Sequence changes in a minibinder against a Sporosarcina DinB family protein

The target was a DinB family protein from Sporosarcina, or possibly one domain of it. Its site combined hydrophobic and polar side chains from helices with neighboring loops and strands. The binder was a helical minibinder of 91 residues.

Target sequence: MRTLTIEILNQMNFTRLYTLGRLEKTIDAEWDTQPTGFSNTIRWNAGHIYVTLEYFVHLVDKEYEIVNAEWIPLFVRGSSPAIWEGDIPSNEEMVVALTEQTARLKEVLSGKIEEPLENPIDFGNHTIKTIGALILFAIWHEGLHTGIIDGLNRATVN

Starting binder sequence: MSSKKVSKEEIEEFYKLAQEYVKKFKEENGSDDDEDIDEDEAEEILEELRKKYSNKEIYEAVLFLLFFHRPDGFSRILFKLLVLLYKFVRR

Here is the predicted structure of the unmutated complex.
Amino acid sequence: MRTLTIEILNQMNFTRLYTLGRLEKTIDAEWDTQPTGFSNTIRWNAGHIYVTLEYFVHLVDKEYEIVNAEWIPLFVRGSSPAIWEGDIPSNEEMVVALTEQTARLKEVLSGKIEEPLENPIDFGNHTIKTIGALILFAIWHEGLHTGIIDGLNRATVN
Amino acid sequence: MSSKKVSKEEIEEFYKLAQEYVKKFKEENGSDDDEDIDEDEAEEILEELRKKYSNKEIYEAVLFLLFFHRPDGFSRILFKLLVLLYKFVRR
């Protein structure tokens, strides 16, 4: 049994539960508020967390089809709320998608965490060489954006 | 069925070619703004890229660059290509 594999998947789930807890505390009307000093909104950060993890898993599992792929143009790096058109996911749709994502991906990633990437990924001076390392990066990335969500929540009350 | 080109070398080749096409179109339109192109220019760049790559190959390369490449002025151009590809890949 691969204890590190279990711990990485458990950390992914814990990180998501923390994110969902911050979204639960968000007043529905504040999901799209952009306070002075912020480049985006709570909705954008939640969507960005979601599409980034979908892409990472698609990249490491060629048979994995991105769920809600039509959200990528809305939330990928380089997008912003200012340019959104068409069907933007509701608060409820985003919470459901985030909730279902980690349960789905736990099954997809089962047995794969220690596998090397076919093509290692350079990110600045950092090289990601395994699926597990990419998921650890995704966990850090989610934490970064959940911190921004928390900051947005604090800024919008005042 | 067919495997997509996602190797590091193929991504770098794609990126260089895309930058060359953007430079060409900016020269043709007299623009010095390397960080932005209009939708017509983006469509022309996409058509040039499609001479060498399938829509799926371009889509995968653009996604990789947007998620992993250092942010720079070219990132907004990659986003515009992605939006156009989303429309075409759906069809």

All structures and mutational effects were inferred by computation, not measured. In the starting model, the binder's third helix placed L63, F67 and F68 around target Y55, while its fourth helix laid F79, V83 and Y86 along the surface around target P73. Each step mutated the best design so far and was compared with it. Mutations always refer to the binder.

In step 1, L66D/F67K seemed to strongly disfavor complex formation. Binder L66 had rested on target V76, and F67 on target V51, T52, Y55 and V76. The variant could not be placed reliably, so its contacts were unknown. Putting two charges against a largely nonpolar patch was a plausible cause, since charged groups are costly to strip of water.

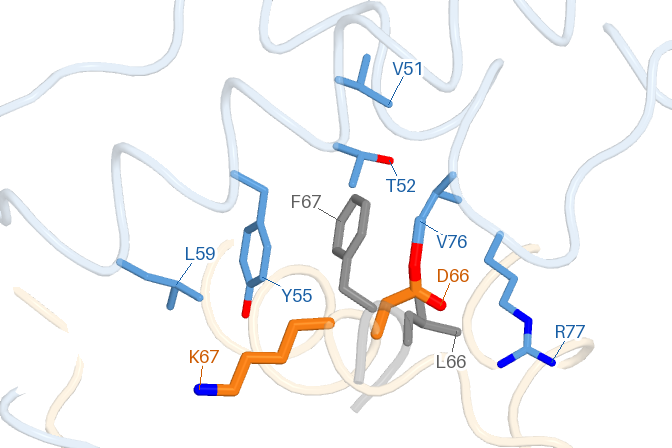
L66D/F67K near target V51, T52, Y55 and V76, with old side chains in gray, new ones in orange and target residues in blue. Only one of the repeated predictions is pictured each time, with dashes for its possible hydrogen bonds; only those that persist from model to model count as bonds in the text.

In step 2, the S7T/L66E variant's predicted engagement with the target faded. Binder position 7 lost a marginal contact with target N119. E66 still lay against target V76, but now brought a carboxylate to a hydrophobic partner. Nearby, binder H69 and P71 lost their contacts with target R77, although binder R70 gained a hydrogen bond to its backbone.

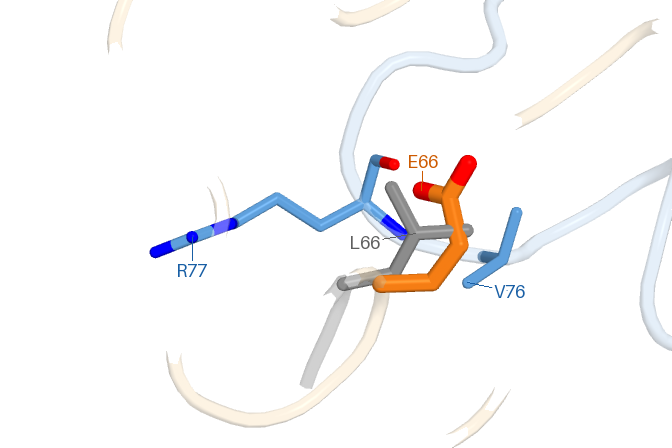
L66E beside target V76 and R77.

In step 3, K4L/F68Y was predicted to be a much weaker binder and yielded no dependable model of the complex. Binder K4 had made no consistent contact, whereas F68 had nestled among target Y55, F56, L59, I121 and F123. The added hydroxyl was therefore the likelier cause, as this hydrophobic pocket may have offered it neither room nor a partner.

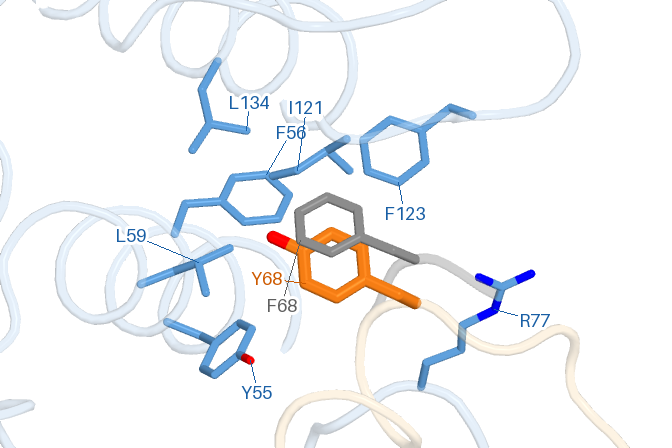
F68Y among target Y55, F56, L59, I121 and F123.

In step 4, applying F67K/F79L sent predicted binding sharply down, and the binder's position became uncertain. Binder F79 had spanned target P73, V76, G78, S79 and I83. The pair thus removed a broadly contacting aromatic ring from each of two helices, and the cost could not be divided between them.

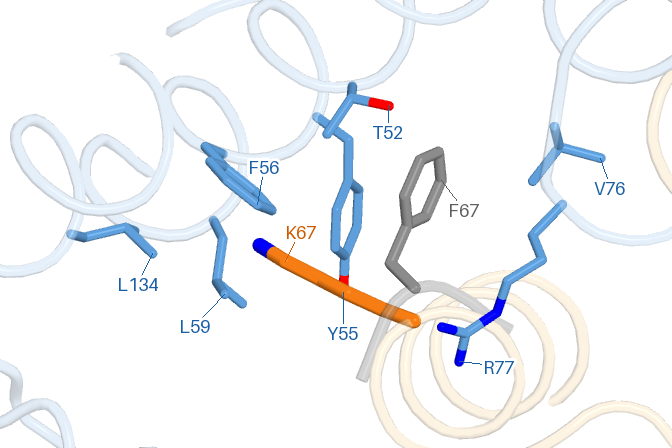
F67K near target T52, Y55 and V76, with the variant laid onto the earlier design's pose.

In step 5, F67L/Y86L was expected to bind far more weakly than the best design so far. Binder Y86 had covered target A69, E70 and P73, and no reliable arrangement emerged without it and F67. Both replacements were hydrophobic, suggesting that the size or flat shape of a ring mattered at one or both positions.

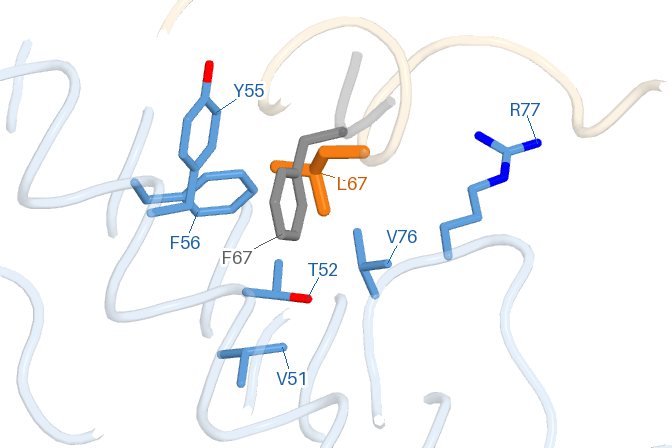
F67L near target V51, T52, Y55 and V76.

In step 6, S7T/L66M seemed to leave complex formation essentially unaffected, and the starting design was retained. Binder T7 grazed target N119 as serine had, M66 took over the contact with target V76, and the F67 backbone gained a hydrogen bond to target R77. Because step 2 also contained S7T, its decline pointed to the glutamate: position 66 apparently preferred a nonpolar side chain.

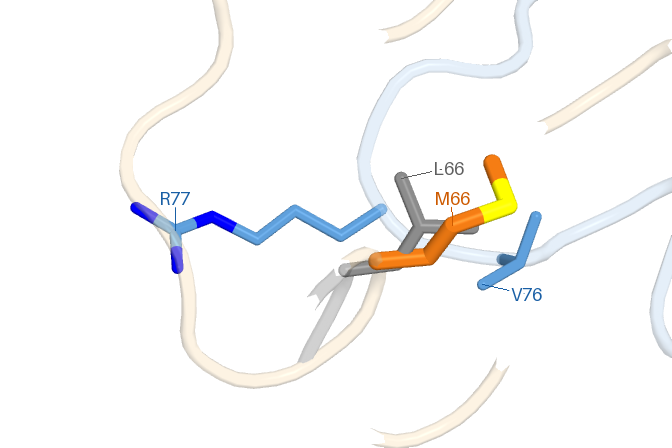
L66M beside target V76 and R77.

In step 7, modelled engagement fell steeply for F67G/F79E, which had no well-defined bound position. Glycine removed the side chain that had covered target V51, T52, Y55 and V76 and probably loosened the helix, while glutamate put a charge where a ring had met target P73 and I83.

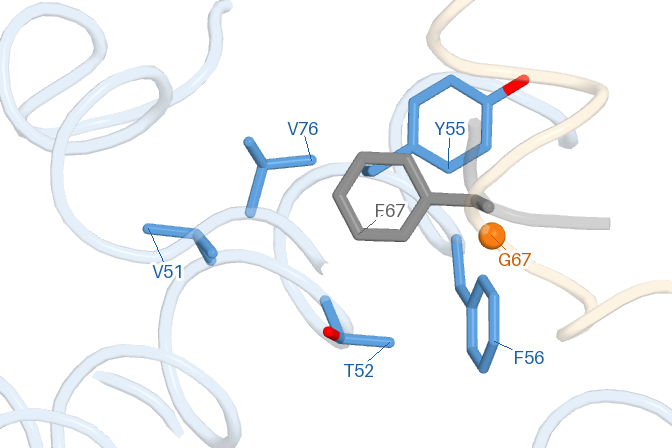
F67G near target V51, T52, Y55 and V76.

In step 8, E60L/P71S was computed to be a weaker binder. Binder E60 had leaned on target H58 and hydrogen-bonded to it, and binder P71 had lain against target R77. Neither replacement kept a lasting contact. Leucine has no side-chain group for such a bond, and serine may have left the loop more flexible.

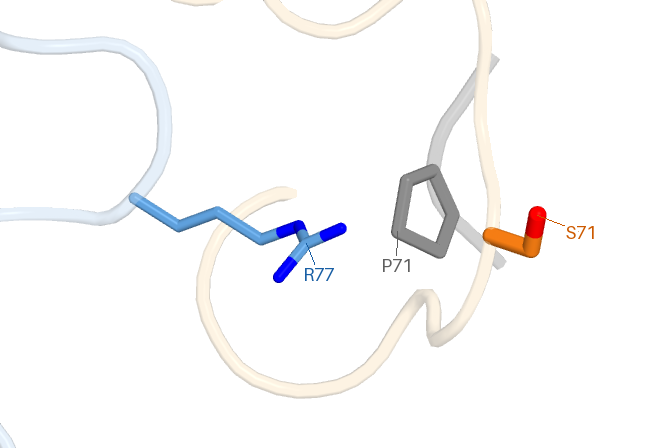
P71S beside target R77.

In step 9, introducing S3G/K5N raised predicted binding, and this variant became the best design so far. Neither original residue had held a regular contact. Binder N5 now settled against target L59 and N119, forming hydrogen bonds with N119 that involved both backbones, while G3 brushed target K62. The binder's F67 backbone also bonded to target R77. A flexible glycine and a short amide may together have let the N-terminal tail lie closer to the target.

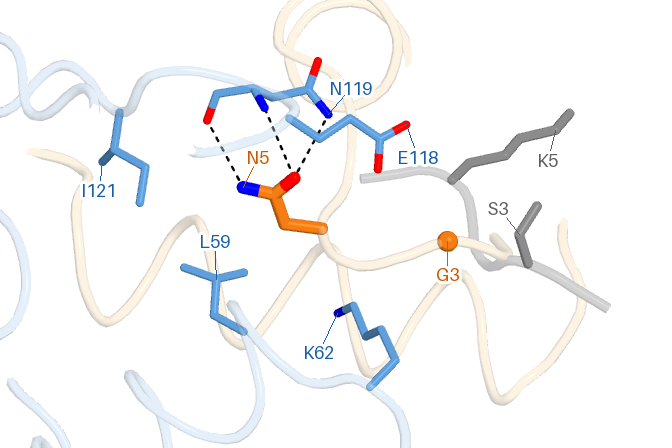
S3G/K5N near target L59, K62 and N119, with the old binder laid onto the new pose.

In step 10, F68H/R90K was expected to bind less well than the S3G/K5N design. Binder position 90 stayed clear of the target with either residue. H68 touched and hydrogen-bonded to target Y55 but gave up the contacts with target F56, L59 and I121, and binder N5 traded its bonds to target N119 for one to E118. A polar ring seemed a poor match for the pocket, as in step 3.

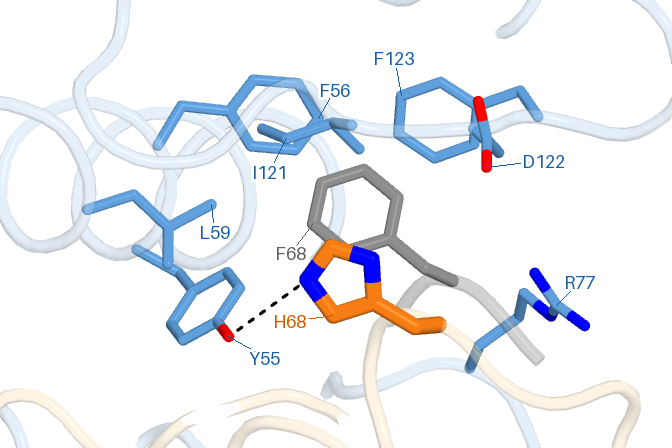
F68H among target Y55, F56, L59 and I121.

In step 11, L63F/F79N appeared to disfavor complex formation. Binder F63 reached beyond target Y55 to I72 and V76, but F67 lost contact with target V51 and Y55, perhaps crowded by the new ring. The small, polar N79 only skimmed the surface that phenylalanine had covered. Either change could have contributed.

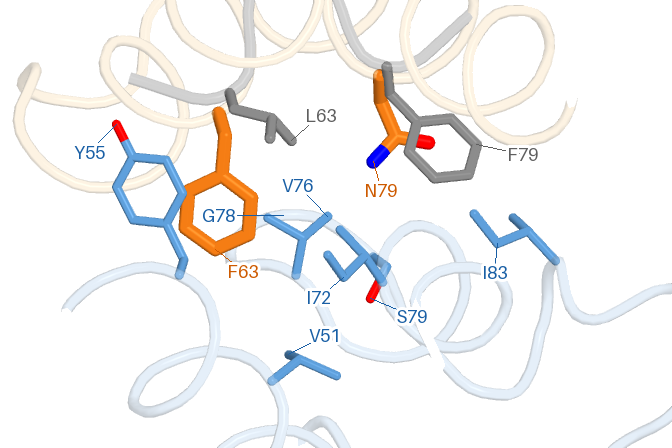
L63F/F79N near target Y55, I72, V76, S79 and I83.

In step 12, the F64G/F67Y variant's predicted engagement dropped markedly. Binder G64 kept the backbone hydrogen bond to target Y55 but lost the phenylalanine's contacts with target L59 and I121. Y67 stayed in the same patch and hydrogen-bonded to target T52, although it no longer reached V51. The new bond evidently did not offset the lost packing, and glycine may also have destabilized the helix.

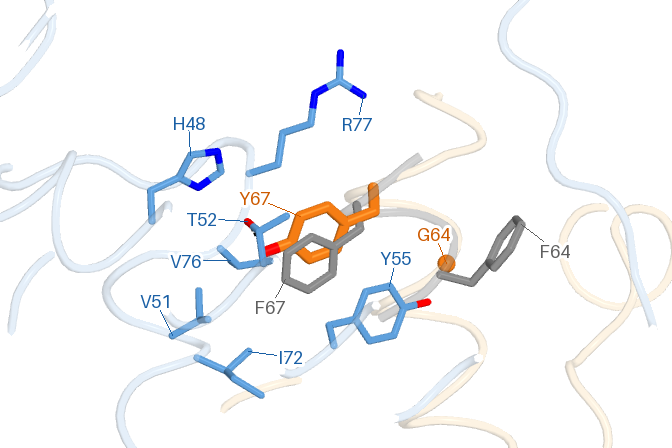
F64G/F67Y near target V51, T52, Y55 and V76.

In step 13, K8R/V83Y was modelled as a weaker binder. Binder K8 had formed a salt bridge with target D122, whereas R8 lay against target N119 and bonded to its backbone. Binder N5 lost its own bonds to N119, possibly through competition. Y83 lost the faint contact that valine had made with target P73.

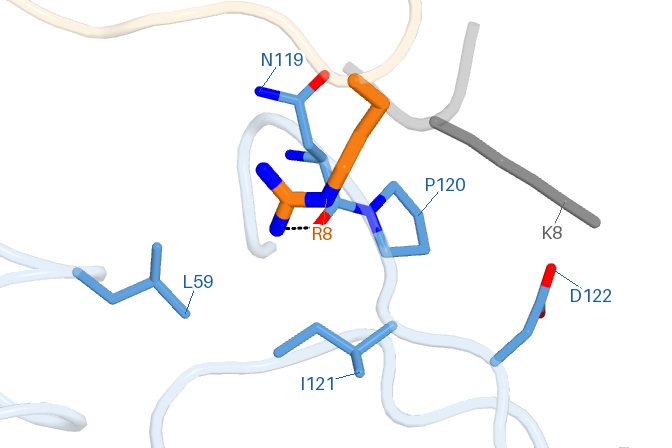
K8R near target N119 and D122.

In step 14, predicted binding went down steeply with K4V/E60T. Binder position 4 touched the target only lightly before and after. T60, probably too short to reach, lost the hydrogen bond and packing with target H58, as leucine had in step 8. The bonds from binder N5 to target N119 and from F67 to target R77 also disappeared.

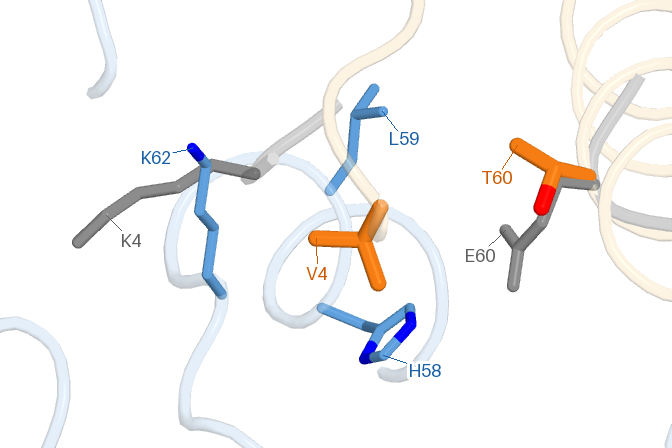
K4V/E60T near target H58, L59 and K62, with the old binder laid onto the new pose.

In step 15, S2K/K4V was expected to bind more strongly and was carried forward along with S3G/K5N. Binder S2 had lacked a regular partner, but K2 lay along target E63 and E65 and formed a salt bridge with E63. The binder's M1 backbone bonded to target E65 and its E60 gained contact with target K62, while N5 lost its bonds to target N119. V4 merely grazed target K62. Lysine's fit to this acidic loop was the likely benefit, and the shared K4V suggested that E60T had driven the decline in step 14.

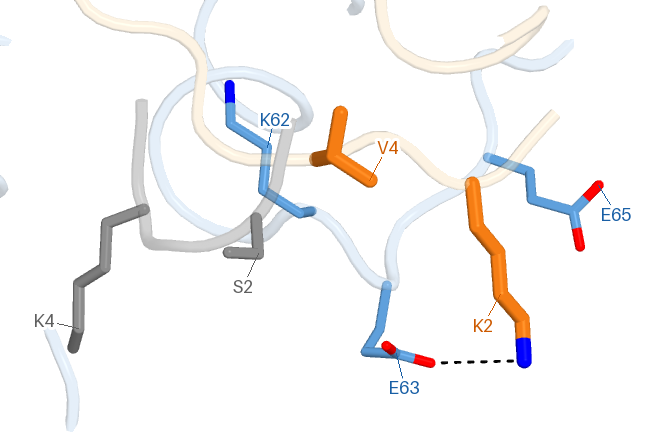
S2K/K4V near target K62, E63 and E65, with the old binder laid onto the new pose.

In step 16, F67N/H69D seemed to disfavor complex formation relative to the new best design. Binder F67 had contacted target V51, T52, Y55, I72 and V76, of which the smaller, polar N67 retained only Y55. Binder D69 replaced a glancing contact with a backbone hydrogen bond to target R77, which apparently did not make up for the uncovered hydrophobic surface.

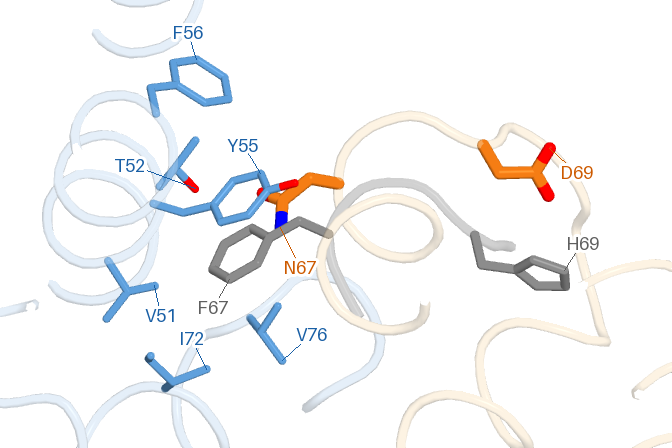
F67N/H69D near target V51, T52, Y55, I72 and V76.

In step 17, the K8P/F68M variant's modelled engagement intensified, and both mutations were kept. Binder P8 gave up lysine's salt bridge with target D122 and its hydrogen bond to the backbone of target P120. M68 retained target Y55 and F123 but not F56, L59 or I121. These losses did not explain the gain. Methionine, unlike tyrosine or histidine, kept the position nonpolar, and proline may have suited the start of the first helix, but neither mutation was tested alone.

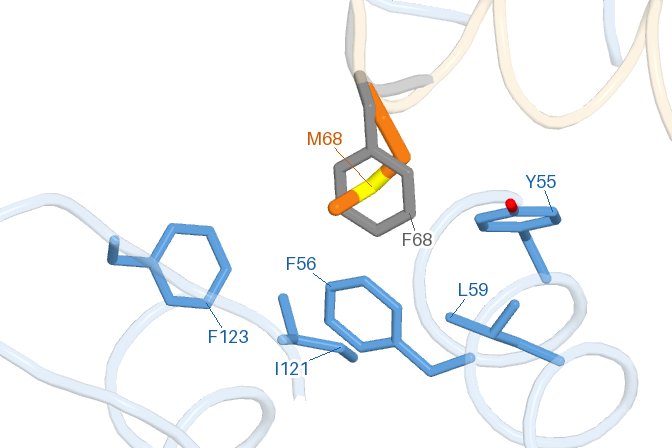
F68M among target Y55, F56, L59, I121 and F123.

In step 18, D34H/P71L was predicted to be a weaker binder and was not retained. Binder position 34 made no regular target contact in either form. L71 kept proline's contact with target R77 but lost that with G78, while the backbones of binder L66 and H69 gained hydrogen bonds to R77. The contacts gave no clear explanation, although, as in step 8, the loop may have depended on proline's rigidity.

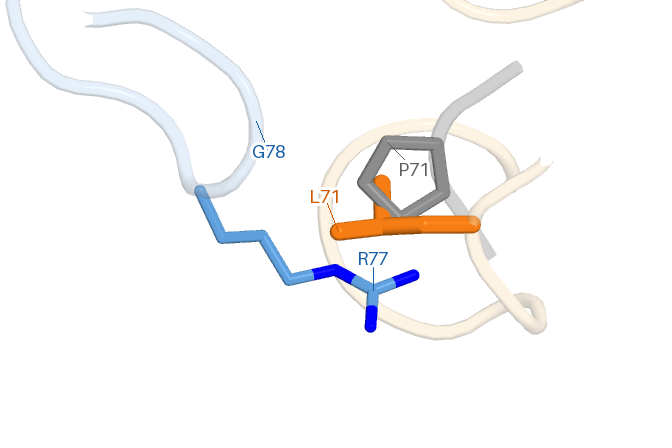
P71L beside target R77 and G78.

The best design overall came from step 17 and carried S2K/S3G/K4V/K5N/K8P/F68M. Its predicted binding was far better than that of the starting design, and its interface was modelled with confidence.

Final binder sequence: MKGVNVSPEEIEEFYKLAQEYVKKFKEENGSDDDEDIDEDEAEEILEELRKKYSNKEIYEAVLFLLFMHRPDGFSRILFKLLVLLYKFVRR

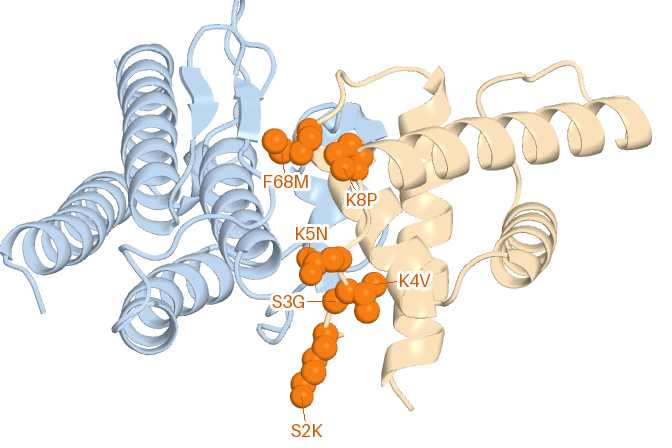
The final complex, with the target in pale blue, the binder in pale orange and side chains that differ from the start as orange spheres.

Taken together, the predictions favored a hydrophobic center with complementary polar contacts at its edge, although paired mutations left most individual contributions uncertain. Binder F67 covered target V51, T52, Y55, I72 and V76, and every variant that replaced it fared worse. It was flanked by L63 on target Y55 and by a nonpolar residue at 68, finally methionine, on target Y55 and F123. The fourth helix supplied F79 against target P73, V76, S79 and I83, L82 against target I72 and P73, and Y86 against target A69 and E70.

At the edge, the predictions favored glutamate at binder position 60 for target H58 and K62, proline at 71 beside target R77 and G78, and a tail with lysine at 2 facing target E63 and E65 and glycine at 3 bonding to the backbone of target K62. The salt bridge to target D122 appeared dispensable. They argued against acidic residues at binder position 66, polar rings at 68, smaller or polar residues at 67 and 79, glycine at 64, and giving up hydrophobic packing in exchange for an added hydrogen bond.